Target: Integrase DNA-binding domain-containing protein, from Enterobacterales.

Target sequence: MLLNDFKIRSAKPTDKAYTLNDGKGLSLIISPNGVKGWRFRYQFGGKAHMISFGVYGPVSLADARRQREEAKSALANGTNPSDARKAEKIALKYPAKKYL

Starting design, an antibody Fv with a heavy chain (HC) and a light chain (LC), each numbered sequentially from its own first residue: VH: QVQLKQSGAELMKPGASVKISCKATGYTFTHYEIEWVKQRPGHGLEWIGEIYPSTGYTNYNEKFKGKATLTADTSSNTAYMQLSSLTSEDSAVYYCARLVLIIFEKPGKTDGPFWGQGTSVTVSS VL: DIQLTQSPASLSASVGETVTITCRASGNLDNAVAWYQQKQGKSPQLLVYNADNLADGVPSRFSGSGSGTQYSLKINSLQPEDFGNYYCQHAGGKSITFGGGTKLELK

Every structure and every binding effect described here is computed, not measured.

## Step 1: LC D30→F

The template is the starting design. LC D30 sits in CDR-L1. What happens when this small, negatively charged residue becomes a large aromatic one?

Prediction: the edit ranks far worse, so the template stays as it is. In the template, D30 rests against target N4 and its backbone hydrogen-bonds to the same residue. With F30, the model gives no placement reliable enough to read contacts from. A likely reason is size: phenylalanine is much bulkier than aspartate at a spot that already fits closely against N4.

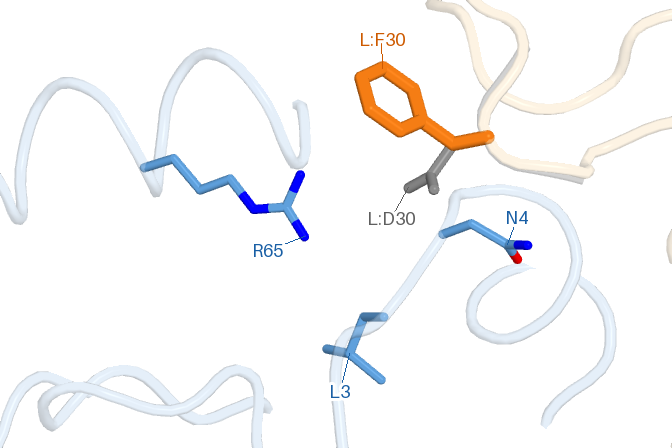
LC D30→F laid onto the earlier design's pose, with the old side chain in gray, the new one in orange and target residues L3, N4 and R65 in blue. Dashes in these pictures mark polar contacts in a single prediction; some don't hold up in repeat predictions, and the text doesn't count them.

## Step 2: LC G93→A

LC G93 lies in CDR-L3. Does adding a single methyl group here change the ranking?

Prediction: the edit is disfavored by the calculation, plainly though not drastically, and the template is unchanged. G93 uses its backbone to hydrogen-bond with target D5 and R9. The pose with A93 is too uncertain to show whether those bonds survive, so the contacts do not settle the matter. It can at least be inferred that a methyl group, being nonpolar, offers D5 and R9 no new hydrogen bond.

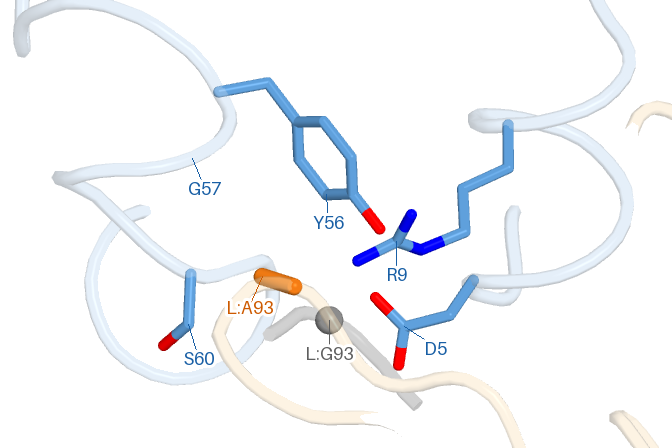
LC G93→A, shown with target residues D5, R9, Y56, G57 and S60.

## Step 3: HC H31→K, HC F104→Y, LC G93→S, LC K94→R

Four edits arrive together: one in CDR-H1, one in CDR-H3 and two neighbors in CDR-L3. Is the combination superior or inferior to the template?

Prediction: it is superior by the score and becomes the new template. The clearest gains are at LC S93. It keeps the backbone hydrogen bonds to target D5 and R9, and its side chain adds hydrogen bonds to D5 and to the backbone of L61, along with contact with Y56 and S60. LC R94 keeps what K94 had, a salt bridge with D63 and a hydrogen bond to the backbone of P58, but now leans on G57 instead of S60.

The heavy chain gives a little back. K31 still touches P13 but loses the hydrogen bond H31 made to the backbone of P32, Y104 only grazes K12, and the unedited Y52 lets go of G57. Serine's small polar side chain plausibly suits this spot, but the four edits are not separated, so none can claim the gain.

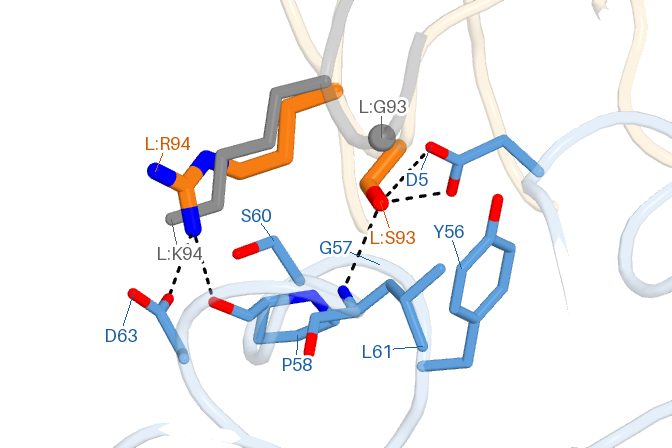
LC G93→S and K94→R, shown with target residues D5, Y56, G57, P58, S60, L61 and D63.

## Step 4: LC A32→S

LC A32 is in CDR-L1. What does a hydroxyl group do in place of a plain methyl?

Prediction: predicted affinity is higher, and S32 joins the template. A32 has only slight contact with target N4 and F6. S32 makes a side-chain hydrogen bond to the backbone of F6. The two residues are close in size, so the added polar group is the likely source of the improvement.

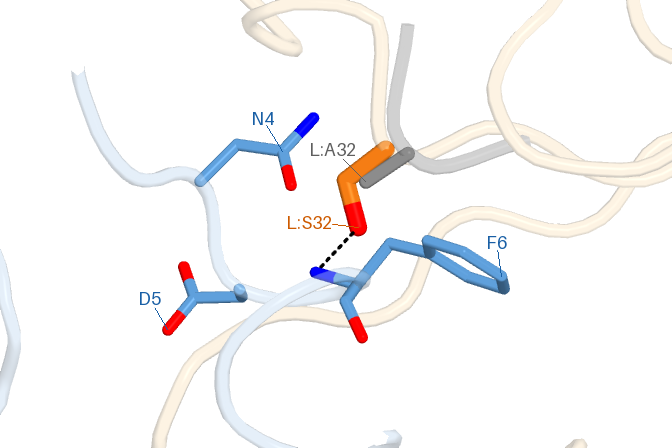
LC A32→S, shown with target residues N4, D5 and F6.

## Step 5: HC Y32→H, LC D30→N, LC N50→I, LC S95→T

These edits touch CDR-H1 and all three light-chain CDRs. Can the template absorb them together?

Prediction: the set is predicted to be strongly harmful, and the template is kept. Before the edits, HC Y32 rests on target P13, LC D30 holds N4 through contact and a backbone hydrogen bond, and LC N50 hydrogen-bonds to N4 while covering F6. LC S95 merely brushes R9. None of the four replacements has a dependable modelled position. Isoleucine cannot replace asparagine's side-chain hydrogen bond, which may contribute, but the blame cannot be divided among four edits.

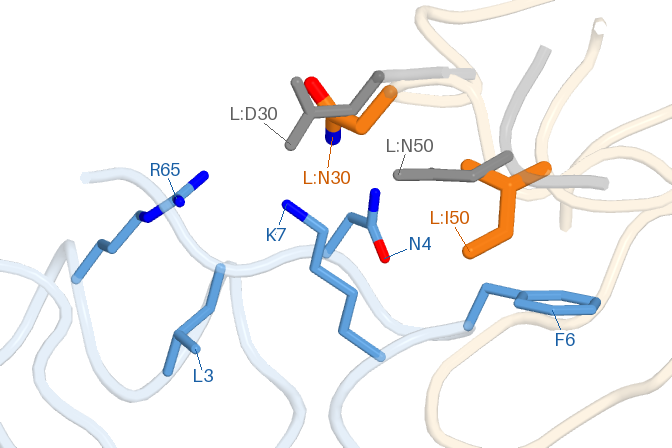
LC D30→N and N50→I, shown with target residues L3, N4, F6, K7 and R65.

## Step 6: LC S32→M

The serine gained in step 4 is now exchanged for a long, nonpolar side chain. How does methionine compare?

Prediction: it ranks far worse, and S32 remains in the template. S32 hydrogen-bonds to the backbone of target F6, while the contacts of M32 cannot be read with confidence. Losing the hydroxyl is probably not the whole story, because alanine also lacks it and trails serine by less. Methionine's extra bulk is the likelier added cost.

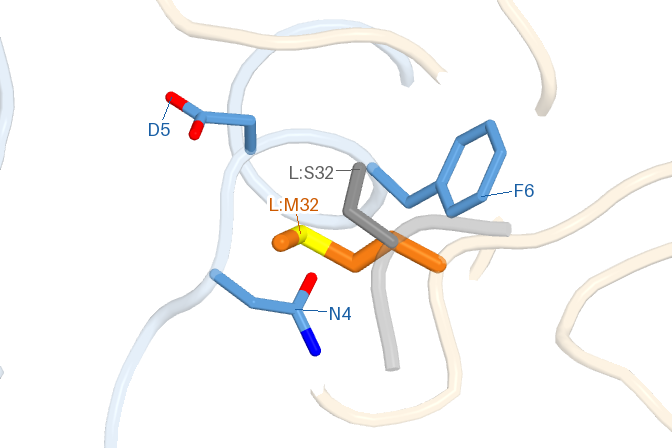
LC S32→M, shown with target residues N4, D5 and F6.

## Step 7: LC G92→R

LC G92 sits in CDR-L3, beside S93. Can this glycine give way to a long, positively charged residue?

Prediction: the calculation strongly disfavors it, and the template does not change. G92 contributes a backbone hydrogen bond to target R9. No trustworthy placement emerges for R92. One plausible reason is charge, since the edit brings a positive side chain close to the positive R9.

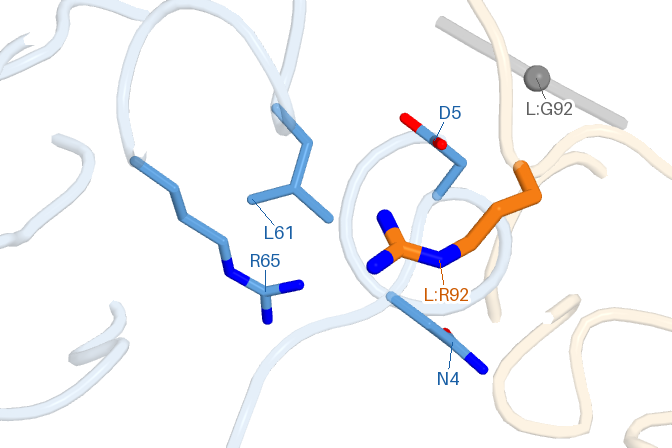
LC G92→R laid onto the earlier design's pose, shown with target residues N4, D5, L61 and R65.

## Step 8: HC S54→G, LC R94→Q

One edit is in CDR-H2, the other in CDR-L3. Does the pair help or hurt?

Prediction: predicted affinity is lower, by a clear but not large margin, so the template stands. LC R94 has a salt bridge with target D63, a side-chain hydrogen bond to the backbone of P58 and contact with G57. Q94 keeps only the contact with G57. In the heavy chain, S54 just grazes N33, and G54 loses even that. Glutamine is neutral and cannot form a salt bridge, which probably matters, though the HC edit is not ruled out as a contributor.

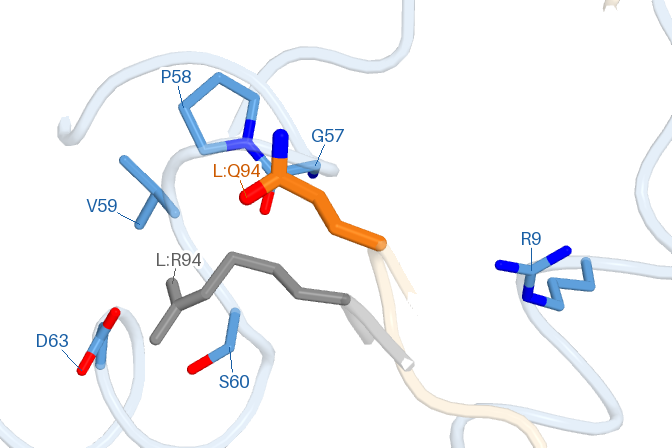
LC R94→Q, shown with target residues R9, G57, P58, V59, S60 and D63.

## Step 9: LC S93→K, LC R94→M

Both neighbors in CDR-L3 change at once. Can lysine and methionine stand in for serine and arginine?

Prediction: the pair is far inferior by the score, and S93 and R94 stay in the template. Between them, the original residues hydrogen-bond to target D5, R9, P58 and L61 and form a salt bridge with D63. The new side chains have no confident placement. Uncharged methionine cannot replace the salt bridge to D63, a likely part of the loss, but the share due to K93 is unknown.

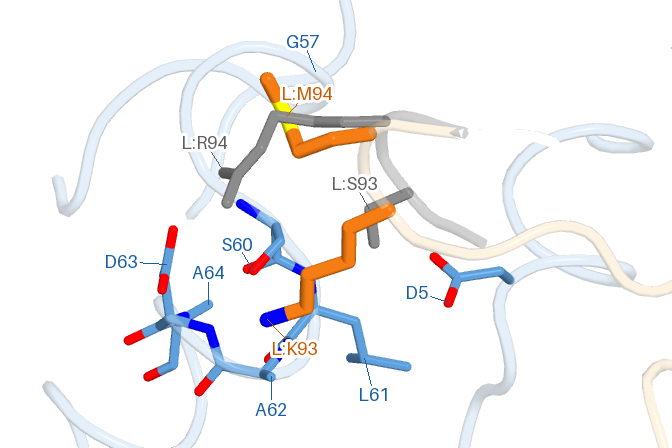
LC S93→K and R94→M laid onto the earlier design's pose, shown with target residues D5, G57, S60, L61, A62, D63 and A64.

## Step 10: LC I96→D

LC I96 is in CDR-L3 and lies near the positively charged target R9. What does a negative charge do here?

Prediction: the edit ranks far worse, and the template keeps I96. This happens even though D96 forms a salt bridge with R9, where I96 had only a light touch. Elsewhere, HC I103 loses its contact with F6. R9 already pairs with three heavy-chain glutamates, so a further acid may add little. Even so, the contacts do not account for so large a drop.

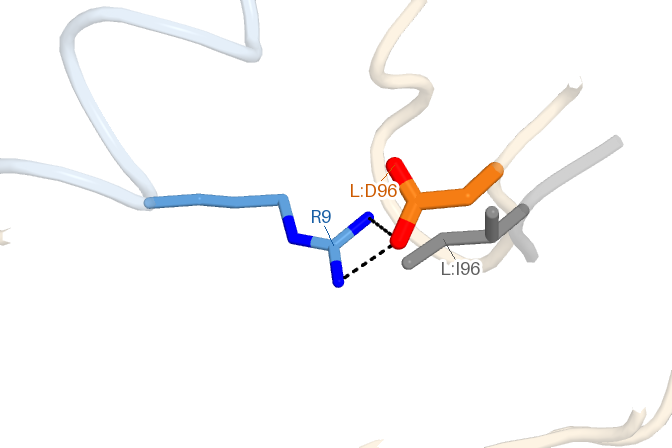
LC I96→D, shown with target residue R9.

## Step 11: LC N50→L

LC N50, in CDR-L2, is now edited alone. Is a nonpolar side chain of similar size an adequate substitute?

Prediction: it is predicted to be very harmful, and N50 is retained. L50 still covers target F6 but loses the hydrogen bond to N4. HC V100 picks up contact with S10, without rescuing the ranking. Leucine's side chain cannot hydrogen-bond, so the lost polar link to N4 is the probable weakness.

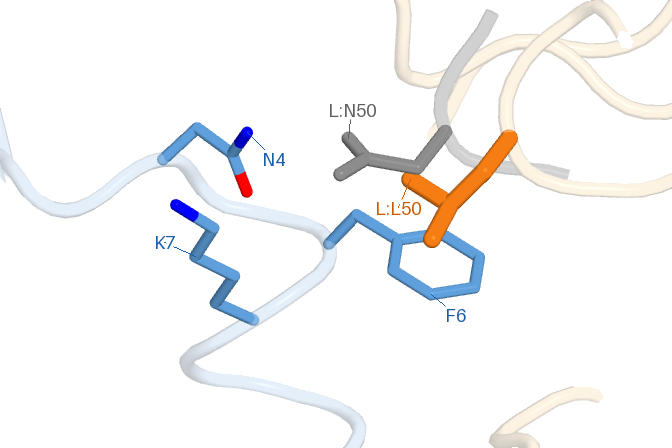
LC N50→L, shown with target residues N4, F6 and K7.

## Step 12: HC Y32→G, LC G92→A

An aromatic residue in CDR-H1 is removed while a glycine in CDR-L3 gains a methyl group. Which way does the ranking move?

Prediction: far downward, so neither edit is carried forward. HC Y32 rests on target P13, and G32 has no lasting contact. LC A92 keeps the backbone hydrogen bond to R9, while HC L101 loses its own backbone hydrogen bond to S10. Glycine has no aromatic ring to cover P13, a likely part of the cost, but the effect of A92 is not isolated.

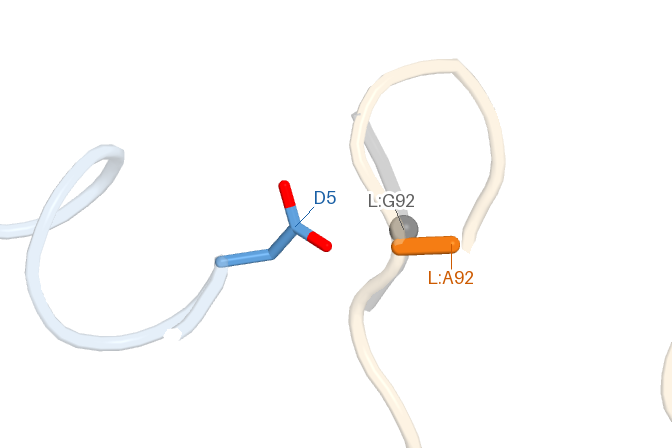
LC G92→A, shown with target residue D5.

## Step 13: HC I102→V, LC R94→F

CDR-H3 loses a little bulk, and R94 is replaced by an aromatic residue. Does this suit the target better?

Prediction: the combination is strongly disfavored by the calculation, and the template is unchanged. F94 touches target S60 but gives up the salt bridge with D63, the hydrogen bond to the backbone of P58 and the contact with G57. HC V102 no longer reaches K12, though HC Y52 regains G57. Phenylalanine carries no charge to pair with D63, which plausibly hurts, but I102→V may contribute too.

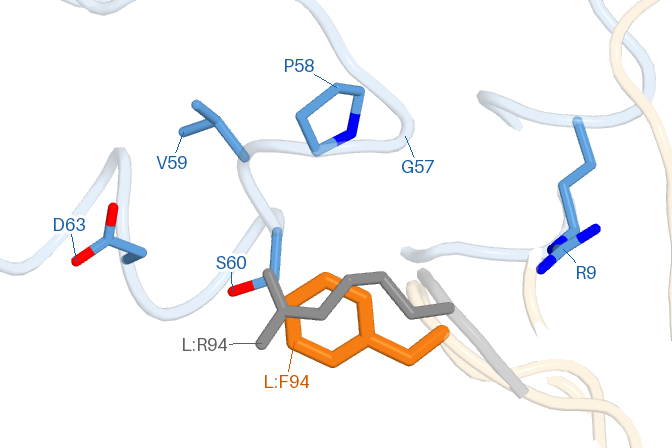
LC R94→F, shown with target residues R9, G57, P58, V59, S60 and D63.

## Step 14: HC K31→L, HC Y52→Q, LC N50→F, LC R94→K

Two heavy-chain and two light-chain edits are combined, and one restores the starting design's lysine at LC 94. How does the set rank?

Prediction: much worse, and the template holds. HC K31 contacts target P13, HC Y52 lightly touches R9 and Y56, LC N50 bonds to N4 and covers F6, and LC R94 pairs with D63. None of the replacements can be placed reliably. K94 keeps the positive charge and made the same salt bridge in the starting design, so it is not an obvious culprit. Phenylalanine at position 50 cannot supply asparagine's hydrogen bond, but the individual effects remain unresolved.

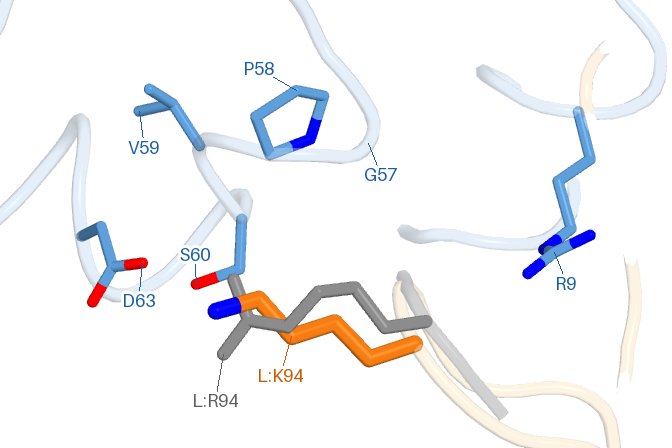
LC R94→K, shown with target residues R9, G57, P58, V59, S60 and D63.

## Step 15: HC E105→N, LC N31→G

One edit is in CDR-H3 and the other in CDR-L1. Do they matter to the ranking?

Prediction: a great deal. The pair ranks far better and becomes the template. The edited residues hardly show why: HC 105 has no stable target contact before or after, and LC 31 only skims N4 in both cases. The changes appear elsewhere. HC K31 moves from P13 to N33 and gains a side-chain hydrogen bond to the backbone of P32. HC V100 shifts from R9 to F6, and HC L101 leaves F6. These rearrangements do not clearly explain the size of the gain, nor which edit drives it.

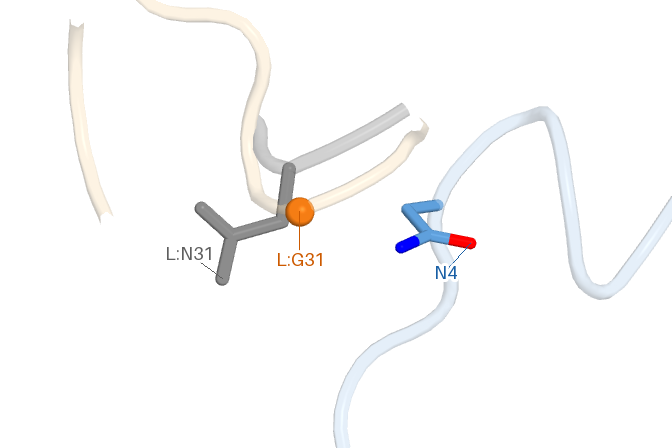
LC N31→G, shown with target residue N4.

## What this target wants

The overall best is the design from step 15, which ranks far better than the starting one and has a confidently predicted interface.

Final design: VH: QVQLKQSGAELMKPGASVKISCKATGYTFTKYEIEWVKQRPGHGLEWIGEIYPSTGYTNYNEKFKGKATLTADTSSNTAYMQLSSLTSEDSAVYYCARLVLIIYNKPGKTDGPFWGQGTSVTVSS VL: DIQLTQSPASLSASVGETVTITCRASGNLDGSVAWYQQKQGKSPQLLVYNADNLADGVPSRFSGSGSGTQYSLKINSLQPEDFGNYYCQHAGSRSITFGGGTKLELK

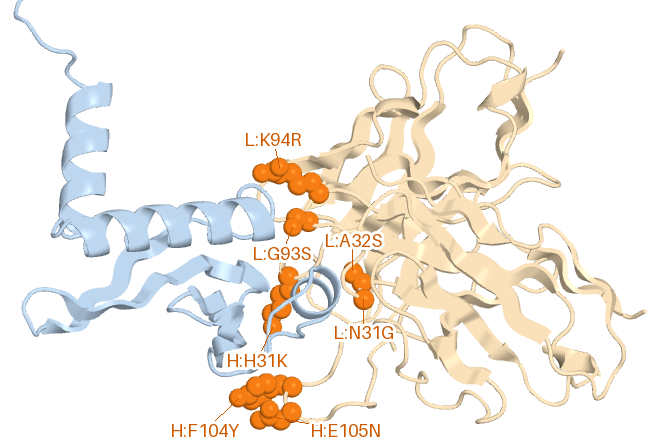
The whole final complex, with the target in pale blue, the binder in pale orange and the side chains that differ from the start as orange spheres.

The predictions favor a binder that meets R9 with negative charge from the heavy chain. E33, E35 and E50 all pair with it in the first and last designs, though no step tests them. A further acid at LC 96 is strongly disfavored, so isoleucine is the better choice there.

Around N4 and F6, the light chain needs compact, polar side chains. At LC 32, serine outranks alanine, and methionine falls far behind. At LC 50, asparagine is favored: leucine alone is very harmful, and isoleucine and phenylalanine appear only in losing combinations. At LC 30, aspartate is the safe choice, since phenylalanine alone fares very badly and asparagine is tried only in a losing set.

In CDR-L3, LC 92 favors glycine. Arginine is strongly disfavored, and alanine is tested only alongside the loss of HC Y32. LC 93 appears to suit serine, although its gain came with three other edits; alanine ranks worse, and lysine fails in a pair. LC 94 wants a long positive side chain to reach D63. Arginine is in the best design and lysine makes the same salt bridge at the start, while glutamine, methionine and phenylalanine all appear in losing pairs.

On the heavy chain, an aromatic residue at 32 covers P13, and both replacements sit in losing combinations. Lysine at 31 is present in the best design, but its own contribution is unproven. The pairing of HC N105 with LC G31 is worth keeping together, because its large predicted benefit is neither divided between the two edits nor explained by their contacts.